The target is a four helix bundle protein from Bacteroidota.

Target sequence: MRDYQKLDVWKKSHLMVLYVYKFILPDFPAHEKYDLQSQVKRAAYSVPLNIVEGAGRRTEKDFAHFLDNALGSVQEMEYACFLAKDLEYLEESKYLEIYKMVGEVKAMLIGLIKHLRP

Starting nanobody, numbered sequentially along the chain: EVQLVESGGGLVQPGRSLTLSCAASGFTIDDYLMTWYRQAPGKQRELVAFIYRDLSYDADSVKGRFTISRDNAKNSIYLQMNSLRPEDTALYYCAADRVRNIESKGGFDYWGQGTQVTVSS

Here is the predicted structure of the unmutated complex.
Amino acid sequence: MRDYQKLDVWKKSHLMVLYVYKFILPDFPAHEKYDLQSQVKRAAYSVPLNIVEGAGRRTEKDFAHFLDNALGSVQEMEYACFLAKDLEYLEESKYLEIYKMVGEVKAMLIGLIKHLRP
Amino acid sequence: EVQLVESGGGLVQPGRSLTLSCAASGFTIDDYLMTWYRQAPGKQRELVAFIYRDLSYDADSVKGRFTISRDNAKNSIYLQMNSLRPEDTALYYCAADRVRNIESKGGFDYWGQGTQVTVSS
Repeated sequence: MRDYQKLDVWKKSHLMVLYVYKFILPDFPAHEKYDLQSQVKRAAYSVPLNIVEGAGRRTEKDFAHFLDNALGSVQEMEYACFLAKDLEYLEESKYLEIYKMVGEVKAMLIGLIKHLRP
Repeated sequence: EVQLVESGGGLVQPGRSLTLSCAASGFTIDDYLMTWYRQAPGKQRELVAFIYRDLSYDADSVKGRFTISRDNAKNSIYLQMNSLRPEDTALYYCAADRVRNIESKGGFDYWGQGTQVTVSS
């Protein structure tokens, strides 16, 4: 069992979730609370949750499976933030920052998955 | 009374380095999201870096050149700025927000007044 707190990908994804909660979620209008805002929120925290669950698994195969789920969640969040930008809920500068954070987390997930599945 | 006080700004030549400090009083920074922003004249405020406990993020525009750090004993955060460029010229200021309230309000609990950094030959 791995200590997820030592994983760089968890650290970056946790910071990404803090950014979403602090800078992204407050910009949504009230009518999106149970719709797009909820989707962004769930996709965001699902990334580190899947990393944490995978880190608790005994096999590298199981770990990599949960990292695949984390990768799917980060891609879902990326699209939901892009949609929020197109709908003018988000300023472009906030979108560009989350886009860069997502890119870093995606690269880390892909690299770790490749390491586990040589 | 709560204050955030930035220092360390100045006039420097391109390629040189500066270290900015942000000293907090009236609260402890331990569980705060501590952030450096900058704003150049006529431009929008730009995120530079933030730090929460031992986790830090640097914006893409300064990645590899700037490093945020914290010293809980001095109740301060720092911004090490290397390889400075004319486009880094701005008013630099810090902000703090308590993480447990982060979802509910947007904005920051506390802001500093800023320290000017000017990069020119």

Every verdict on binding here comes from scoring the interface of a predicted structure, so structures and outcomes alike are computed rather than measured.

## Trial 1: Leucines in CDR3

Q: What happens when the binder takes I102L+F108L?

A: The pair scores above the starting design and becomes the parent sequence. L102 rests against target Y21 and K22, as isoleucine did, while L108 gives up phenylalanine's packing on target K22 and F23 and only grazes K22. Binder L33 now reaches target L18, binder Y37 meets target F23, and binder D60 gains a backbone hydrogen bond with target E97. Links from binder K63 to target E104 and binder G107 to target K22 disappear. The new contacts may outweigh these losses, but neither substitution can be credited alone.

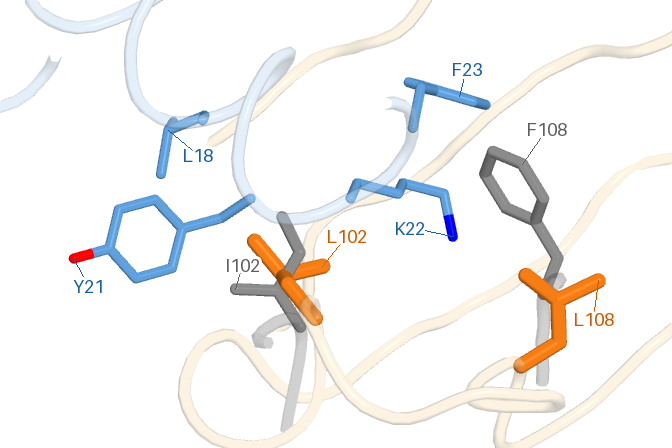
I102L+F108L near target L18, Y21, K22 and F23, with old side chains gray, new ones orange and target residues blue. Throughout, dashed lines are the polar contacts of just the one model drawn; the description keeps to bonds found in a majority of the models.

## Trial 2: Threonine and arginine

Q: How does L33T+Y57R, spanning CDR1 and CDR2, fare?

A: It scores far below the parent sequence. Binder L33 had packed on target L18 and K22, while binder Y57 lay against target M101 and hydrogen-bonded to target E97. The variant cannot be placed reliably on the target, so lost hydrophobic packing is only a possible explanation.

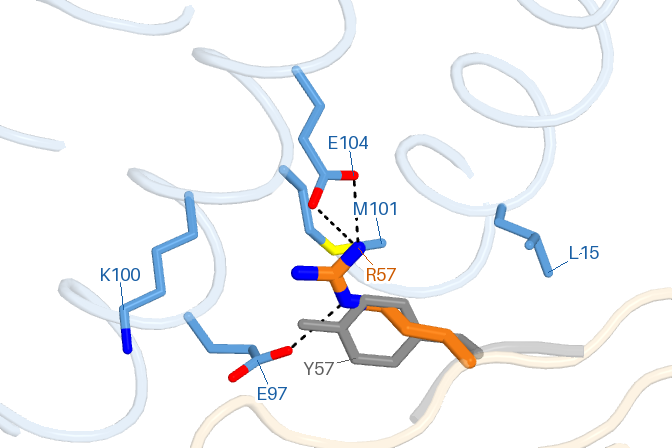
Y57R with target E97, K100, M101 and E104.

## Trial 3: Histidine at 57

Q: What does Y57H do in CDR2?

A: This substitution is computed to be favorable and joins the parent sequence. Histidine keeps the hydrogen bond to target E97 and the contact with target M101, though it no longer packs against E97. A compact polar ring may fit more comfortably between the carboxylate and the methionine.

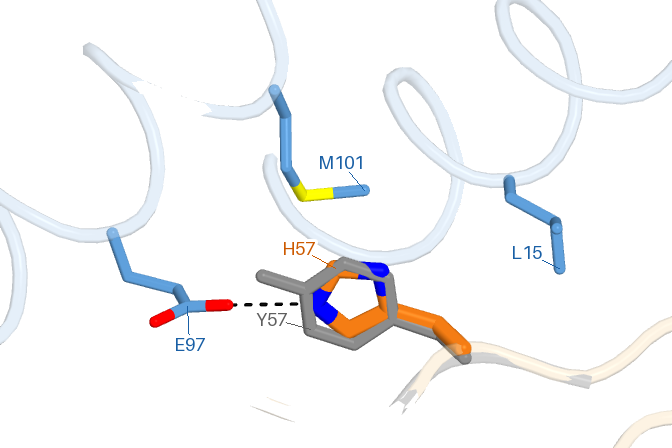
Y57H beside target L15, E97 and M101.

## Trial 4: Tryptophan at 97

Q: Where does D97W, in the binder's CDR3, leave the design?

A: It scores far below the parent sequence. Aspartate formed a salt bridge with target K22, whereas tryptophan leans on target F23. The binder shifts, and its L47 and F50 lose their hold on that phenylalanine. The bulky ring probably displaces existing packing as well as removing a charge pair.

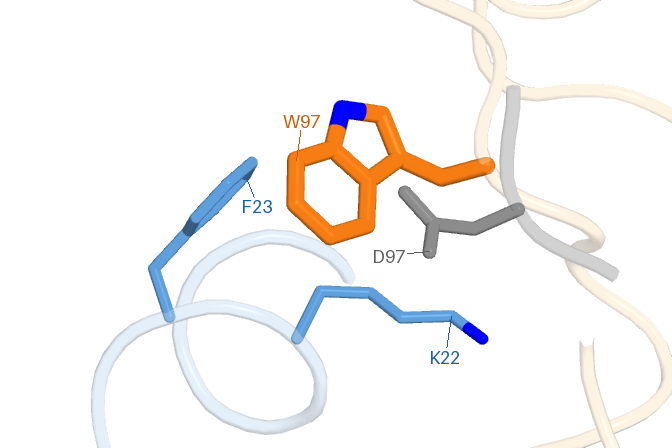
D97W with target K22 and F23.

## Trial 5: Neighbors in CDR2

Q: What follows from S56M+H57Q?

A: The combination is computed to be unfavorable. Methionine, like serine, only brushes target K12 and L15. Glutamine stays against target M101 but lacks histidine's hydrogen bond to target E97, and target K100 switches its salt bridge from binder D60 to D58. The missing hydrogen bond may contribute, although the two substitutions are not separated.

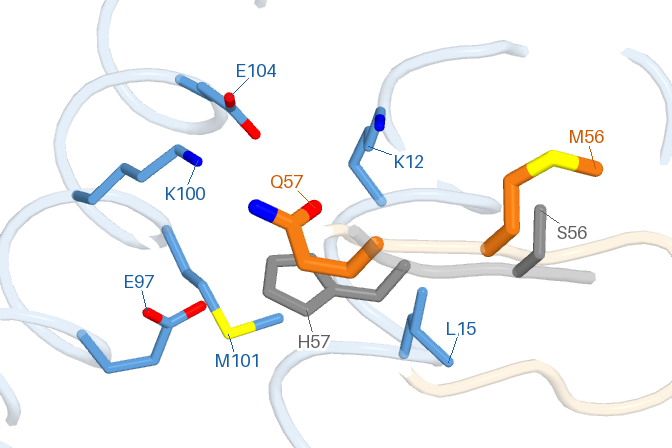
S56M+H57Q near target K12, L15, E97, K100 and M101.

## Trial 6: Aspartate and asparagine

Q: How does L33D+S56N compare?

A: It scores far below the parent sequence. Binder L33 had covered target L18 and K22, while binder S56 made little contact. No dependable arrangement emerges for the variant. Both polar replacements of L33 have now accompanied large drops, suggesting a need for hydrophobic character, though each came with a second substitution.

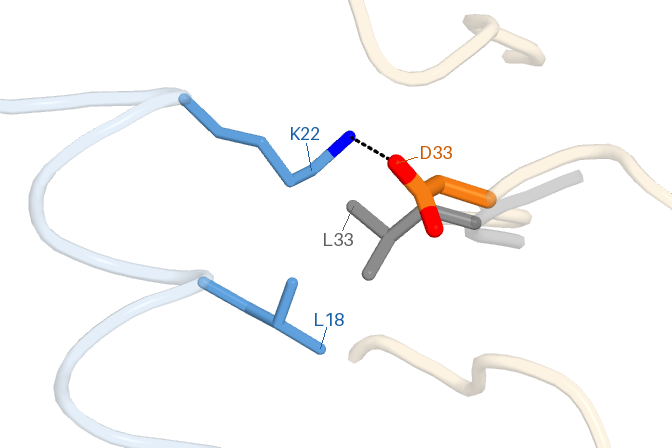
L33D with target L18 and K22.

## Trial 7: An amide and a methyl group

Q: What is the effect of D97N+S104T in CDR3?

A: The parent sequence scores above this variant. Asparagine turns the salt bridge with target K22 into a hydrogen bond, and threonine loses serine's faint touch on target P26. Leaving the lysine without its acidic partner is a plausible cost.

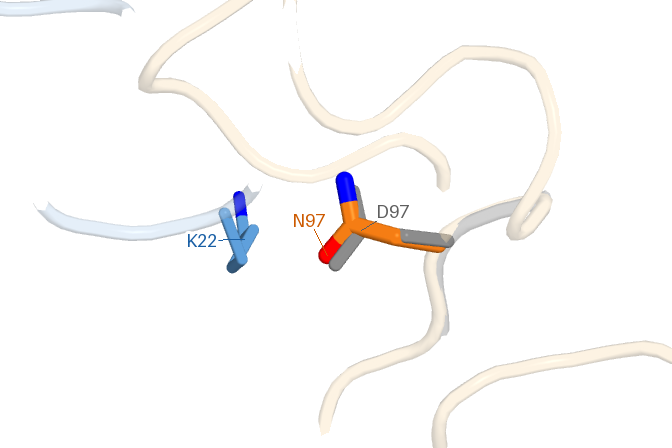
D97N beside target K22.

## Trial 8: Tyrosines in two loops

Q: And H57Y+L102Y?

A: This pair is computed to be strongly unfavorable. The modelled complex is too uncertain to show what replaces binder H57's contacts with target E97 and M101, or binder L102's with target Y21 and K22. However, the variant differs from the well-placed design of trial 1 only by L102Y, suggesting that tyrosine is too bulky there.

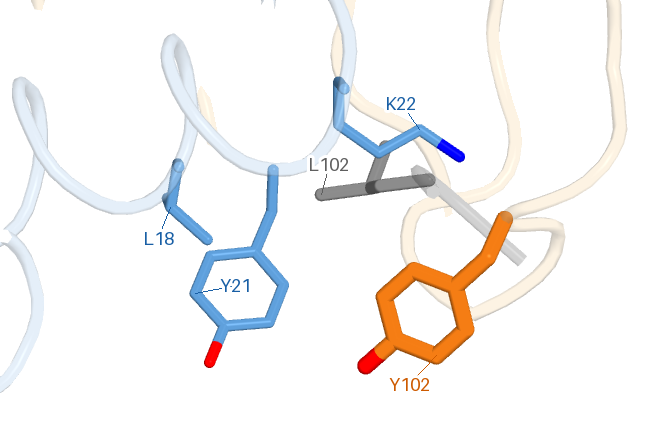
L102Y with target L18, Y21 and K22.

## Trial 9: Histidine and valine

Q: What comes of A59H+E103V, in CDR2 and CDR3?

A: The result scores far below the parent sequence. Histidine packs against target E97, which alanine hardly reached. Valine settles on target Y21, giving up glutamate's packing on target L25 and salt bridge with target K41. Either crowding at binder position 59 or the exchange at 103 could be responsible.

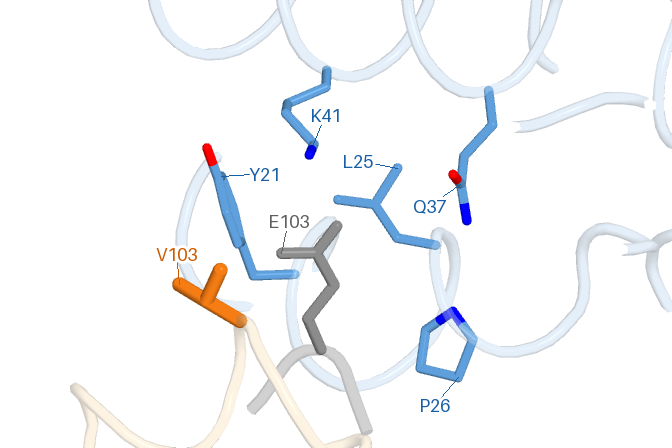
E103V among target Y21, L25 and K41.

## Trial 10: Threonine at 56, arginine at 108

Q: Which way does S56T+L108R move the design?

A: It is computed to be unfavorable. Threonine remains at the fringe of target K12 and L15, and binder L55 loses target W10. Where binder L108 only skimmed target K22, arginine places a positive charge near that lysine, so repulsion is a likely contributor.

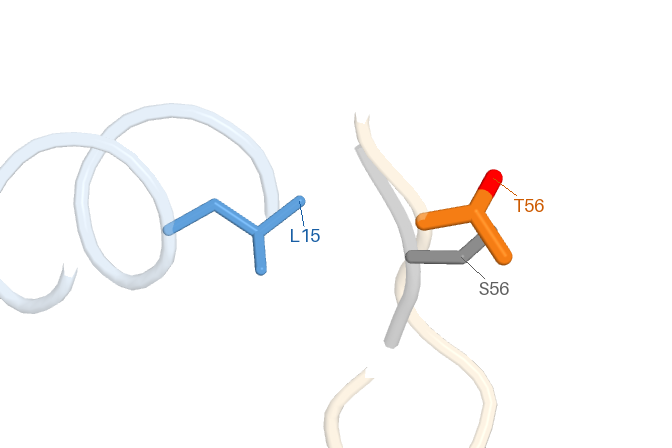
S56T next to target L15.

## Trial 11: Glycine at 103

Q: What happens when E103G removes a CDR3 side chain?

A: The variant scores about level with the parent sequence, which keeps E103. Packing on target L25 and the salt bridge to target K41 vanish, but glycine forms a main-chain hydrogen bond with the backbone of target Y21. That bond may compensate, and the lost salt bridge alone seems insufficient to explain trial 9.

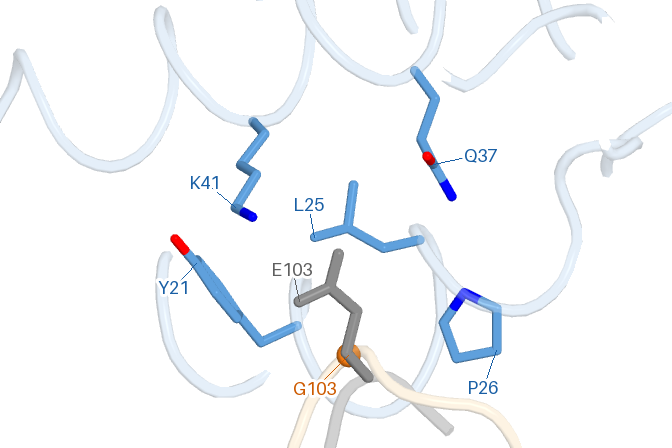
E103G with target Y21, L25 and K41.

## Trial 12: Glutamine at 35

Q: How does T35Q in CDR1 turn out?

A: It scores below the parent sequence. Threonine lightly touched target K22, and glutamine adds only a glancing contact with target F23. Binder L102 gains target L18 while binder L55 loses target W10. These small changes do not clearly explain the result.

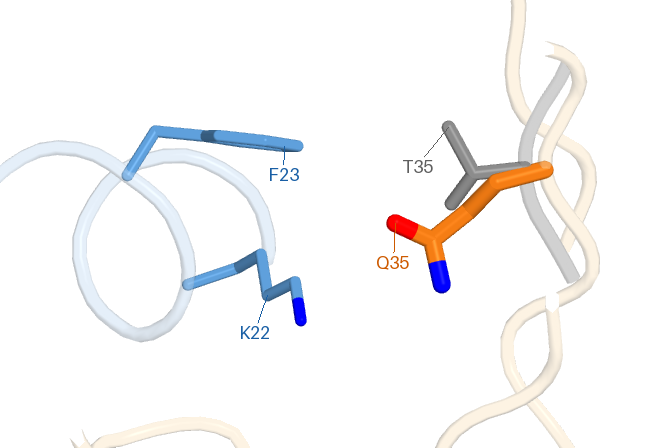
T35Q near target K22 and F23.

## Trial 13: Hydroxyls for carboxylates

Q: What does the binder get from D58S+D97T?

A: The pair scores above the parent sequence and is carried forward. Serine, like aspartate, scarcely meets target E97. Threonine both hydrogen-bonds to and packs against target K22, while binder D109 takes over the salt bridge. Binder E103 also gains packing on target Y21. Unlike in trial 7, the lysine keeps an acidic partner, which may explain the difference, although D58S could also help by removing a negative charge near target E97.

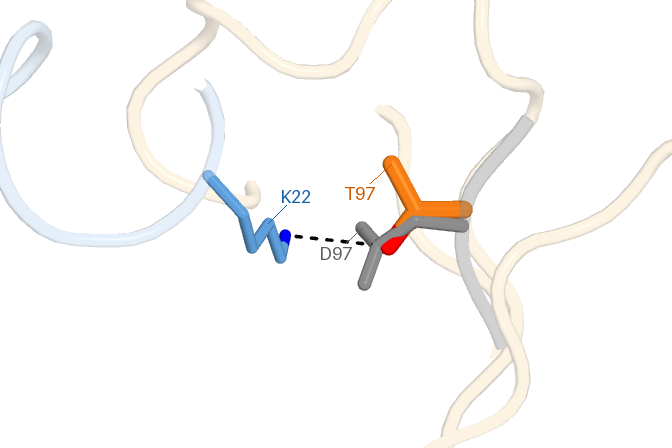
D97T beside target K22.

## Trial 14: Asparagine at 57

Q: How does H57N compare with the new parent sequence?

A: It is computed to be unfavorable. Asparagine preserves the hydrogen bond to target E97 but loses the packing on target M101, and binder D60 loses its salt bridge to target K100. Glutamine kept only the packing in trial 5, so this position appears to need both interactions.

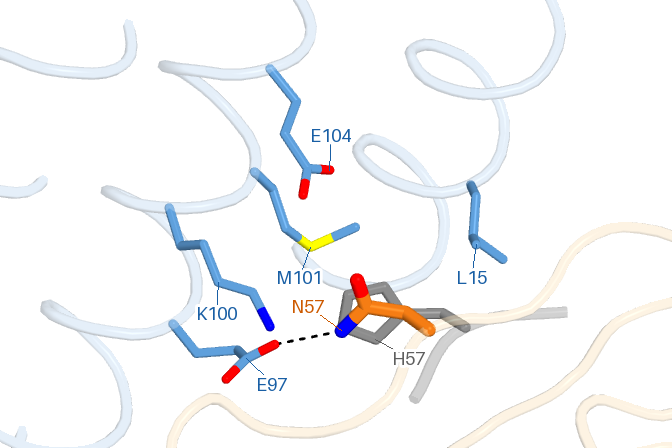
H57N with target E97, K100 and M101.

## Trial 15: Valine at 102

Q: What difference does L102V make in CDR3?

A: It scores far below the parent sequence. Leucine lay against target Y21 and K22, but valine finds no lasting contact. The binder shifts, with its framework Y37 and L47 coming off target F23. The shorter side chain presumably cannot anchor the loop in the same place.

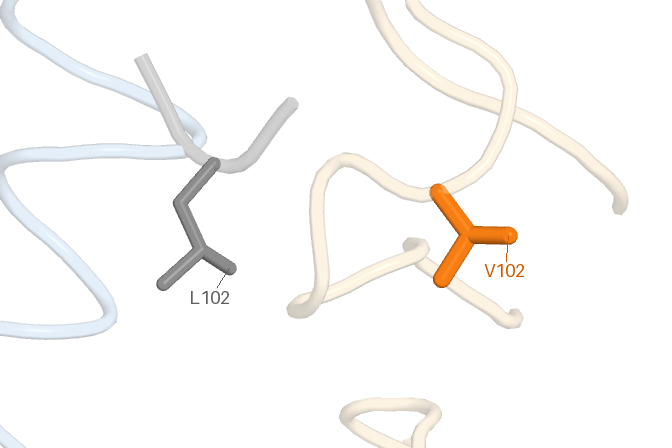
L102V, with the old binder laid onto the new pose and no target residue close enough to draw.

## Trial 16: Glycine and isoleucine

Q: What about S58G+L102I?

A: Together they are computed to be strongly unfavorable. Glycine loses serine's marginal contact with target E97, isoleucine leaves target Y21 and K22, and the binder shifts with the same contact changes as in trial 15. That resemblance hints that branching next to the backbone fits poorly here. Yet I102 did pack in the starting design, so any such preference depends on the surrounding sequence, and S58G may contribute.

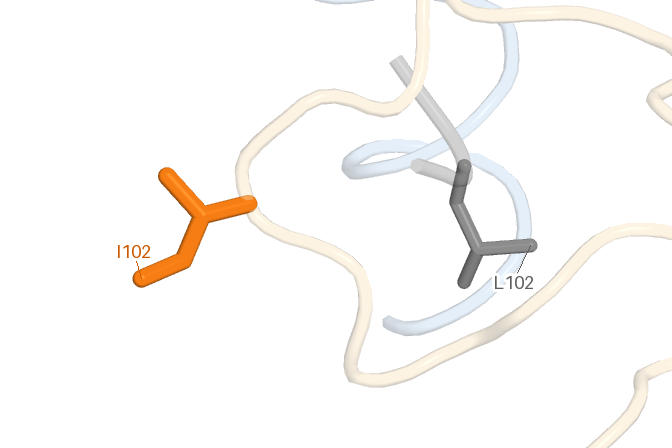
L102I, with the old binder superimposed on the new pose and no target residue within drawing range.

## Trial 17: Tyrosines in CDR3

Q: How does the design respond to E103Y+D109Y?

A: It scores far below the parent sequence. Y103 retains packing on target Y21 and L25 but has no salt bridge to target K41. Y109 makes no consistent contact, and target K22 loses both its bridge to binder D109 and its packing with binder T97. Since E103G was tolerated earlier, the losses at K22 are the likelier cause.

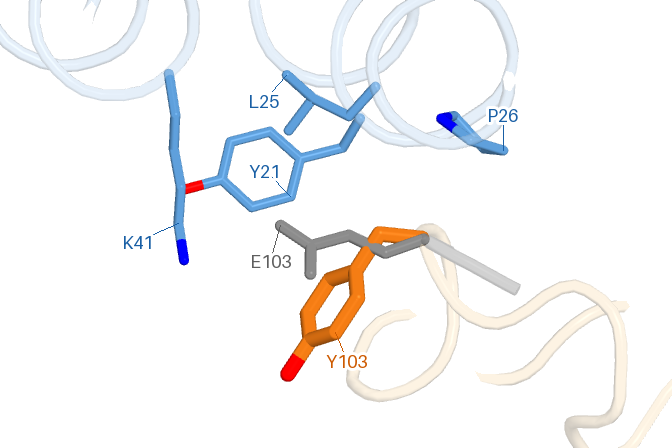
E103Y among target Y21, L25, P26 and K41.

## Trial 18: Threonine at 104

Q: What does the binder's S104T do by itself?

A: It is computed to be roughly neutral, and the parent sequence keeps serine. Only a slight brush with target P26 is lost. This points to D97N as the cost in trial 7, though the background has changed since then.

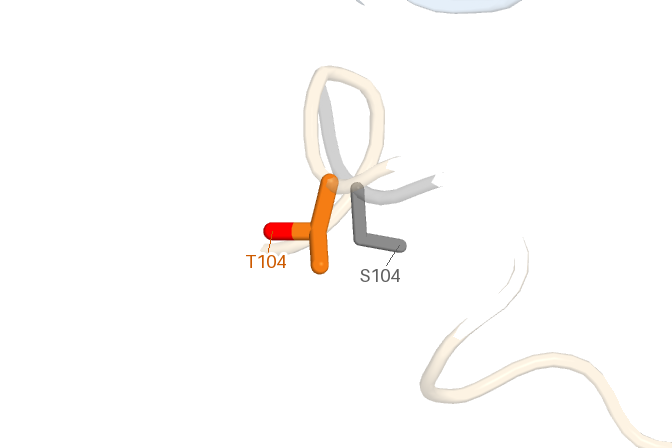
S104T, with no target residue near enough to be drawn.

## Trial 19: Alanine and isoleucine

Q: Where does H57A+S104I land?

A: The variant scores far below the parent sequence. Alanine gives up target E97 and M101 and merely grazes target L15, while isoleucine loses the light contact with target P26. Binder L47, F50 and L55 also shed some packing. Given the earlier sensitivity of position 57, removing histidine probably matters most, though S104I is untested alone.

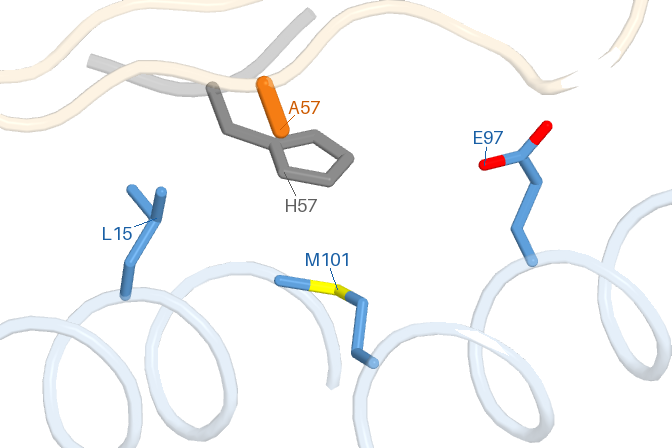
H57A with target L15, E97 and M101.

## What the target wants from a binder

The best design is the one from trial 13, which carries Y57H+D58S+D97T+I102L+F108L and scores far above the start.

Final sequence: EVQLVESGGGLVQPGRSLTLSCAASGFTIDDYLMTWYRQAPGKQRELVAFIYRDLSHSADSVKGRFTISRDNAKNSIYLQMNSLRPEDTALYYCAATRVRNLESKGGLDYWGQGTQVTVSS

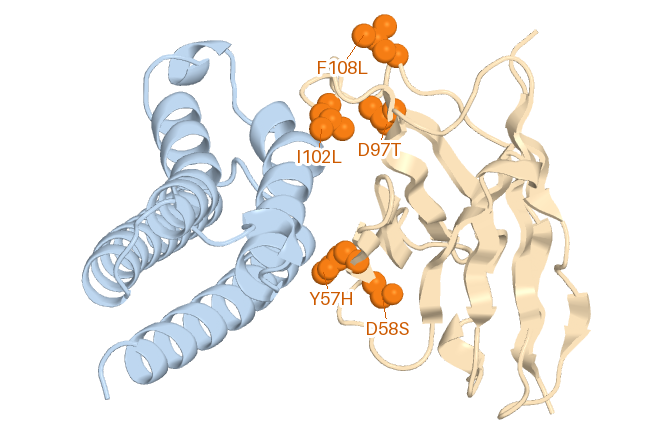
The final complex, with the target pale blue, the binder pale orange and the side chains that differ from the start as orange spheres.

The predictions favor hydrophobic and aromatic cover over the target's helical surface from W10 to F23, supplied by binder L33, Y37, L47, F50, Y52 and L55. At binder position 102 they prefer leucine, against target Y21 and K22. At binder position 57 they prefer histidine, which both hydrogen-bonds to target E97 and packs on target M101.

Target K22 is best served by packing, a hydrogen bond and a negative charge together, as binder T97 and D109 provide. Binder D60, K63 and E103 pair with target K100, E104 and K41 respectively, although glycine is tolerated at binder 103, as is threonine at binder 104.

For predicted binding, avoid shortening L102 or making it aromatic, adding a bulky ring at binder 97, or dropping either role of H57. Paired substitutions also argue, less directly, against polar residues at binder 33, positive charge beside target K22, and leaving that lysine without an acidic partner.